Mutational analysis of a nanobody against a DUF6314 domain-containing protein

This site on a DUF6314 domain-containing protein poses a mixed chemical problem. Its strands present aromatic and aliphatic side chains, while its loops carry prolines and acidic residues, with arginines nearby. A binder must cover nonpolar surface without stranding charged groups away from water. All structures and outcomes here come from computation, not from experiment.

Target sequence: MLGPSQAGSTTAGKWAVERQLHDRSAGTRGTFTGVVLFTPTGDDGIILREEGTMRWPTFTGPASREYLLRAADRPDALDVFFADGRPFHRMSFTPQANLDQHWCDPDTYRVAYTCEGPDAFSYTWDVSGPRKDLLLSSVLTRHG

Starting nanobody: EVQLVESGGGLVQAGGSLRLSCVASGITLSFLATAWYRQPPGNERDWVATILIVLPRYADSVKGRFTVSRDNAKNTLYLQMNSLEPEDTATYYCWDAVKDIWGQGTLVTVSS

A model of the two together, with the target as the first chain:
């Protein structure tokens, strides 16, 4: 099992994440700080796992999330899925294609990706729906 | 200024191999998306291979013959080209998709 996919999985970069959360319906703000790992799955996929600490005015505790990323029909994009396989959005990094809007029943997601520098990028998820009105702003910085 | 500089091109006989290098200067190659494209003489630029984060991808015409890789310590993207065919004759370009920056290209000529 010592092919390119195995080498990629053992050297996947670790990223620090700093996230601001603004719950506009409740009028509260929170933060998430932690790490993100990208792990190849060996069949045109990547597991994105984040782990860290969530902080709200009334709650502080550990949190984790996992997404599945798969090669898109364009060479410069990945399709993002929730861990249960439901489609989410397209992750694109070129200046012309770094914005997207998706319907993910019952909510609408507006996502934007921005390159901050050689070892940093940021994104926003603006989520609105019947019971949600959230803005998530994340900055990821490579550990190495 | 940020530059991508390709090297390693040249004249090679069919069935041969070449390794192309793309060295970034003035900036670190973007972790998220870097690629190789090629432009055959008189034709449009075609996609060859991309690394998306940790996932390598290839055009069908080069699968099994070409391997893309990155050496972060050397700030370099590589393309190993094996079993070259005359149809692989082209100017090969490195692309940092995040910054939308192209190199100047390196010519590969495959003779029969």
């Amino acid at each position: 099992m010592l092919g390119p996919s195995q080498a990629g999985s053992t050297t996947a970069g670790k990223w620090a994440v700093e996230r601001q959360l603004h719950d506009r319906s409740a009028g509260t703000r929170g933060t998430f700080t932690g790490v993100v790992l990208f792990t190849p799955t060996g069949d045109d996929g990547i597991i994105l796992r984040e782990e860290g600490t969530m902080r709200w005015p009334t709650f502080t505790g550990p949190a984790s999330r996992e997404y599945l990323l798969r090669a898109a029909d364009r060479p410069d994009a990945l399709d993002v899925f929730f861990a249960d396989g439901r489609p989410f959005h397209r992750m694109s990094f070129t200046p012309q294609a770094n914005l997207d809007q998706h319907w993910c029943d019952p909510d609408t997601y507006r996502v934007a990706y921005t390159c901050e520098g050689p070892d940093a990028f940021s994104y926003t998820w603006d989520v609105s729906g019947p019971r949600k009105d959230l803005l998530l702003s994340s900055v990821l910085t490579r550990h190495g | 200024e940020v530059q991508l500089v390709e090297s390693g091109g040249g004249l090679v006989q069919a069935g041969g191999s070449l390794r192309l290098s793309c060295v970034a200067s003035g900036i670190t190659l973007s972790f998220l998306a870097t690629a190789w494209y090629r432009q055959p003489p008189g034709n449009e630029r075609d996609w060859v291979a991309t690394i998306l984060i940790v996932l390598p991808r290839y055009a069908d015409s080069v699968k099994g013959r070409f391997t893309v890789s990155r050496d972060n310590a050397k700030n370099t993207l590589y393309l190993q080209m094996n079993s070259l065919e005359p149809e692989d004759t082209a100017t090969y370009y490195c692309w940092d998709a995040v910054k939308d920056i192209w190199g100047q290209g390196t010519l590969v000529t495959v003779s029969s």

Numbering is sequential along each chain and follows no antibody scheme. Mutations are always in the binder, and each trial starts from the best design so far.

Trial 1. P56Y replaces a CDR2 proline that has no steady contact with the target. As long as P56Y is included, the binder is predicted to outbind the starting design, and the mutation is kept. The tyrosine lies against target Q6 and A7, and binder L52 gains target A77. The larger ring probably reaches surface that proline cannot.

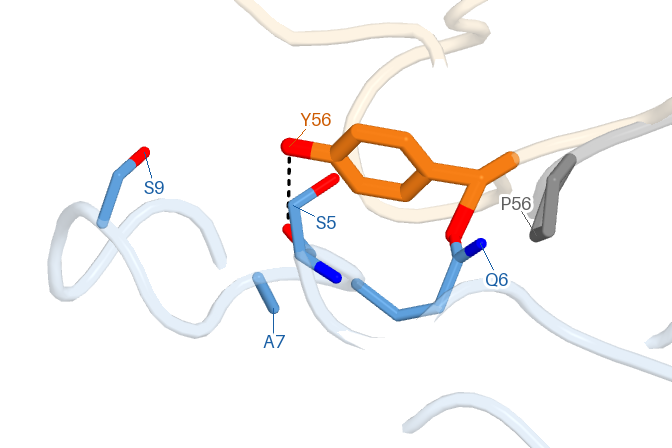
P56Y beside target Q6, A7 and S9, with the old side chain gray, the new one orange and target residues blue. Throughout, dashed lines are the polar contacts of just the one model drawn; only those that persist from model to model count as bonds in the text.

Trial 2. L32F/Y56T/D100K alters a CDR1 leucine against target W15, F93, C115 and F121, the new tyrosine, and a CDR3 aspartate that touches target P95 and hydrogen-bonds to Q96. Put simply, the modelled binder sticks less tightly, and the set is dropped. The pose shifts, placing F32 against target D76–L78 and M91–F93. T56 loses steady contact and K100 only grazes target T94. Any of the changes could be responsible.

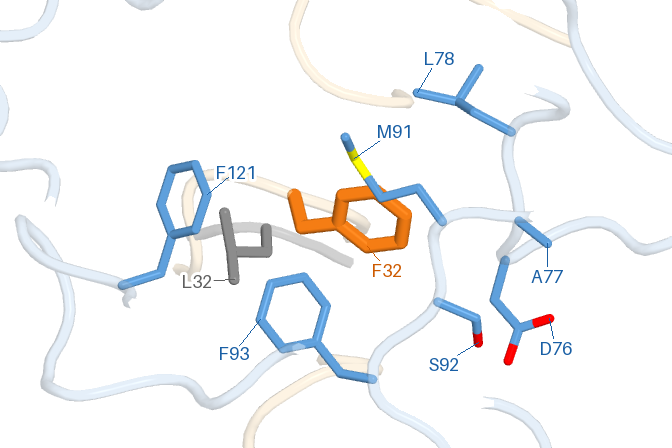
L32F with target D76–L78, M91–F93 and F121.

Trial 3. T50D/Y56F changes a CDR2 threonine resting on target P75 and removes the hydroxyl from the tyrosine at target Q6 and A7. Checked in silico, the pair looks like a downgrade and is dropped. D50 still meets target P75, while F56 moves to target G3 and P4. A carboxylate beside proline may be poorly hydrated, but the two effects are not separated.

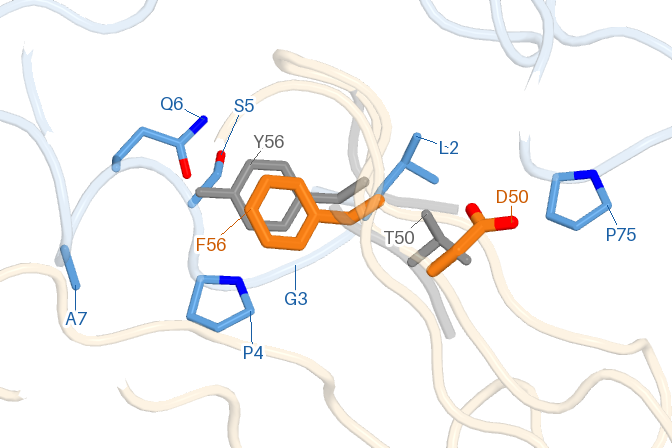
T50D and Y56F with target P75 and L2–A7.

Trial 4. I53F/L55K replaces two aliphatic CDR2 residues, the first touching target F38 and the second target D44, I46 and A71. With these included, the binder is expected to fall far short of the best design so far, and neither is kept. No reliable complex emerges. Crowding by the ring and partial burial of the lysine are both plausible causes.

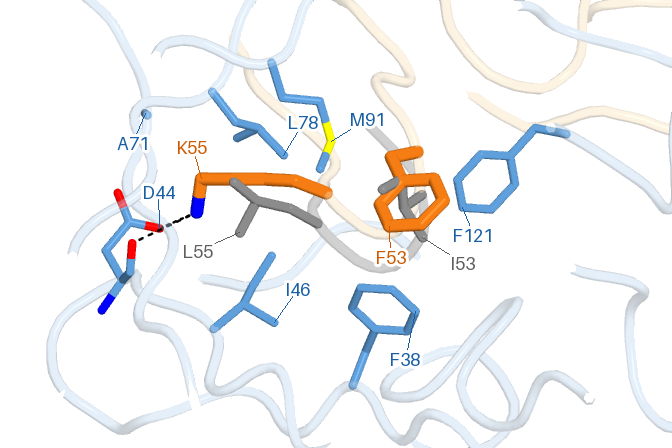
I53F and L55K with target F38, D44, I46 and A71.

Trial 5. T28K/F31G/Y58K changes two CDR1 residues that touch target P118, with F31 also meeting target R142, and a CDR2 tyrosine without steady contact. In short, the binder is predicted to hold more tightly, and all three carry forward. In a shifted pose, K28 stays on target P118, G31 only brushes it, and K58 reaches target Q6 and A7. Binder N72 also gains target P118. The contacts do not clearly explain the improvement.

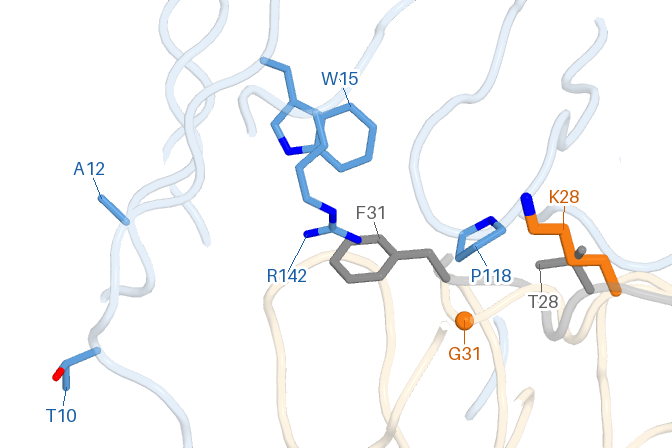
T28K and F31G with target W15, P118 and R142.

Trial 6. I53Y/Y56H/K58S alters CDR2 residues that now touch target F38 and F93, target S9, and target Q6 and A7, respectively. Computationally, this looks like a downgrade, so it is dropped. Y53 meets target G13, W15 and F38 and hydrogen-bonds to W15, but H56 merely grazes target D44 and S58 has no steady partner. The new bond apparently does not offset the lost contacts.

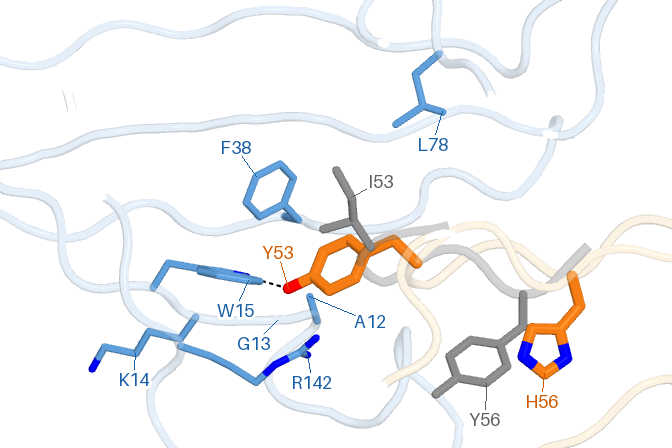
I53Y and Y56H with target G13, W15 and F38.

Trial 7. L52A/Y56L/R57H replaces a leucine against target D76–L78, the tyrosine at target S9, and an arginine that touches target A71 and forms a salt bridge with D44. Carrying these, the binder is predicted to bind far more weakly than the best design so far, and they are discarded. The model finds no dependable pose. Shortening both L52 and R57 may remove too much of the CDR2 contact surface.

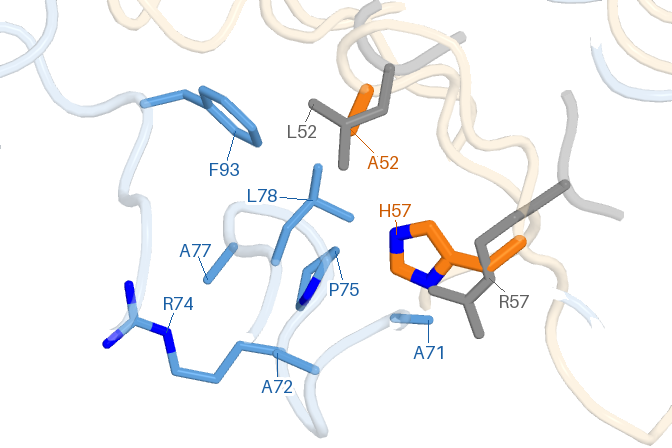
L52A and R57H with target A71, R74, P75, A77 and L78.

Trial 8. I53R changes only the isoleucine against target F38 and F93. Put simply, modelled binding becomes much weaker, and the isoleucine stays. No credible arrangement of the complex is found. This nonpolar patch probably cannot compensate for taking a guanidinium group out of water.

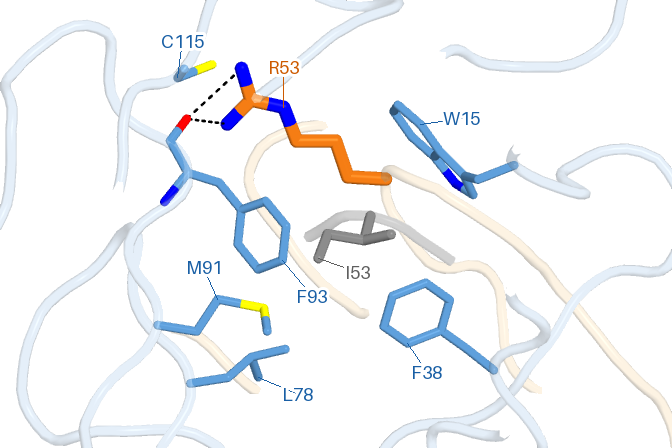
I53R with target W15, F38, L78 and F93.

Trial 9. G31F/A97N restores phenylalanine where glycine brushes target P118, and replaces a CDR3 alanine whose backbone hydrogen-bonds to target T94. Checked in silico, the pair looks like an upgrade and is kept. The pose shifts, and N97 lies against target F93 and hydrogen-bonds to its backbone. F31 touches target A12, D119 and R142 and forms a backbone-to-backbone hydrogen bond with P118. Binder K28 gains a salt bridge to target D119, though near the like-charged R142. These gains seem to outweigh the lost bridge between binder R57 and target D44.

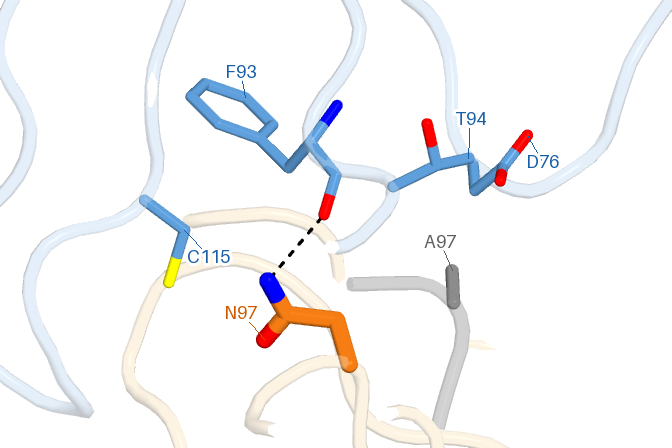
A97N with target D76, F93, T94 and C115.

Trial 10. N97A reverts only the asparagine bonded to the backbone of target F93. With alanine here, the binder is expected to underperform the best design so far by a wide margin, so N97 remains. A97 makes only glancing contact with target D76, T94 and P95. The K28 salt bridge and F31 backbone bond also disappear, suggesting that N97 steadies the pose that CDR1 relies on.

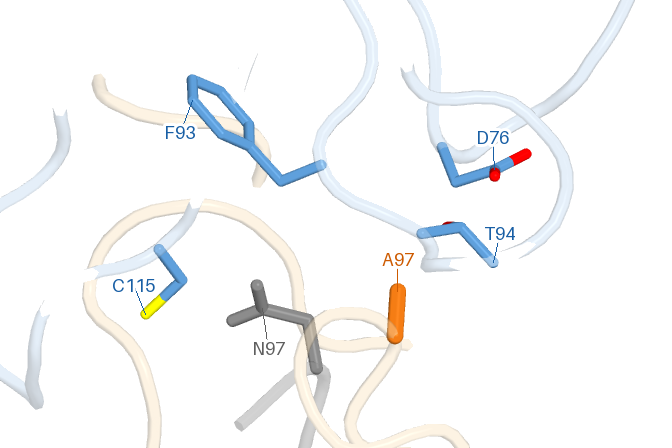
N97A with target D76, F93, T94 and C115.

Trial 11. K28A/S30T/T50S changes the lysine paired with target D119 and two residues that graze target P118 and P75, respectively. In short, predicted binding is far weaker, and the set is dropped. A28 retains target P118, T30 reaches target C115, and S50 changes little. The salt bridge goes, as do the F31 backbone bond and the contacts of binder V98 with target G117 and P118. Weaker anchoring along this loop is a likely cause.

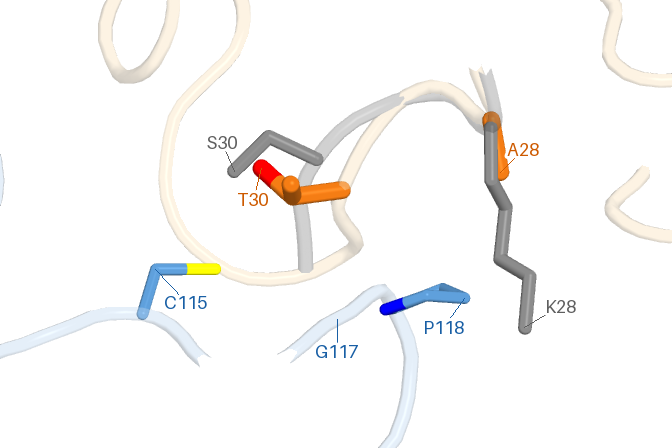
K28A and S30T with target C115, G117 and P118, the old binder laid onto the new pose.

Trial 12. F31D/I53V/L55I replaces the ring beside target D119 and R142, the isoleucine at target F38 and F93, and the leucine along target D44–I46. Computationally, this looks like a large downgrade and is discarded. No trustworthy pose results. Aspartate might repel target D119, and the two conservative swaps might loosen the fit, but none is tested alone.

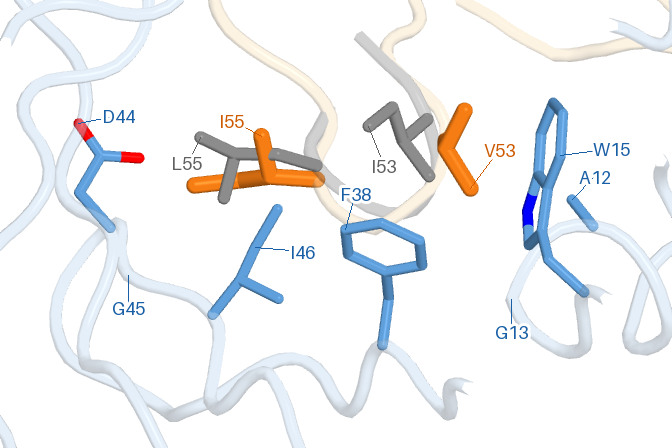
I53V and L55I with target W15, F38 and D44–I46, the variant laid onto the earlier pose.

Trial 13. L52R/L55I changes the leucine against target D76, L78 and F93 and the one along target D44–I46. As long as both are included, the binder is predicted to trail the best design so far badly, and neither is kept. The complex cannot be placed with confidence. Despite the nearby target D76, arginine may be ill suited to these otherwise nonpolar neighbors, and L55I may also contribute.

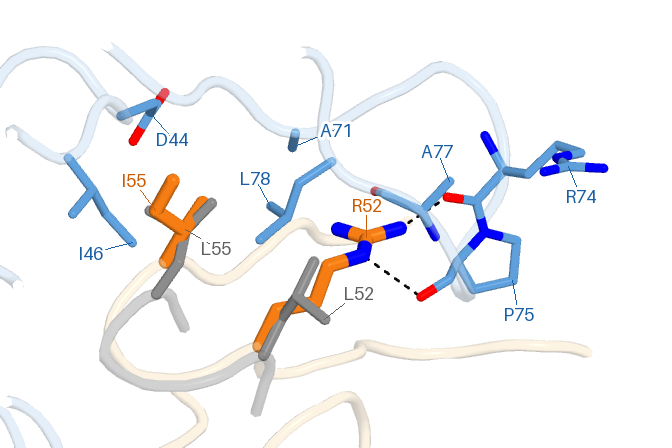
L52R and L55I with target D44, I46, A77 and L78.

Trial 14. S30A/F31R/Y56L alters the serine grazing target P118, the phenylalanine against target A12, D119 and R142, and a tyrosine that now lacks steady contact. Put simply, the modelled binder sticks far less tightly, and the set is dropped. R31 keeps the backbone bond and forms a salt bridge with target D119, but lies near target R142. A30 and L56 barely engage, and binder R57 loses its bond to the backbone of target P75. Charge repulsion may be part of the cost.

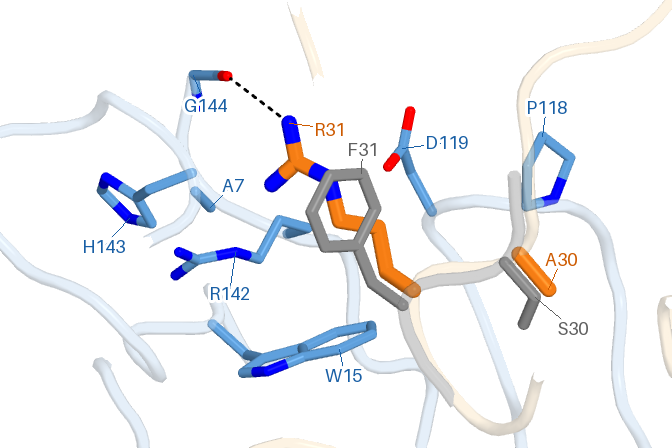
S30A and F31R with target W15, P118, D119 and R142.

Trial 15. F31P changes only that phenylalanine, whose backbone bonds to target P118. Checked in silico, it looks like a downgrade and is not kept. P31 contacts target W15, C115, P118 and F121, but the backbone bond and the K28 salt bridge are lost. Proline has no amide hydrogen and restricts the backbone, which may account for both losses.

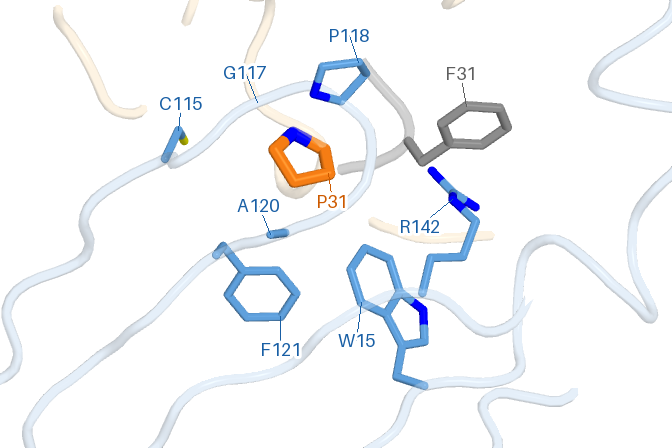
F31P with target W15, C115, P118 and F121.

The best design overall is that of trial 9, which differs from the start by T28K/P56Y/Y58K/A97N. It is predicted to bind far better than the starting nanobody, with a confidently modelled interface.

Final sequence: EVQLVESGGGLVQAGGSLRLSCVASGIKLSFLATAWYRQPPGNERDWVATILIVLYRKADSVKGRFTVSRDNAKNTLYLQMNSLEPEDTATYYCWDNVKDIWGQGTLVTVSS

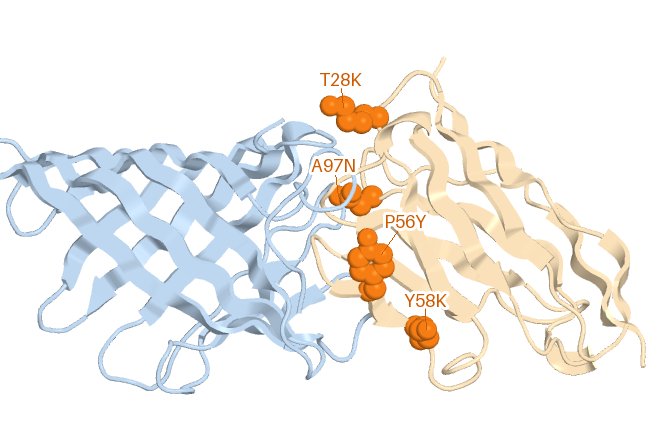
The final complex, with the target pale blue, the binder pale orange and side chains that differ from the start as orange spheres.

Against this target, the predictions favor nonpolar coverage secured by polar anchors. Binder L32, L52, I53, V54 and L55 supply medium-sized aliphatic side chains to target W15, F38, I46, L78, F93 and F121. Asparagine at binder position 97, bonded to the backbone of target F93, is the best-supported anchor. Phenylalanine at 31 bonds through its backbone to target P118, lysine at 28 pairs with target D119, and arginine at 57 bonds to the backbone of target A72, R74 and P75. Tyrosine at 56 helps early but has no steady contact in the final pose.

Single mutations argue against arginine at binder position 53, alanine at 97 and proline at 31. Combined mutations suggest, less firmly, avoiding charge at 31, 50, 52 and 55, aromatic rings at 32 and 53, and shorter side chains at 28, 52 and 57.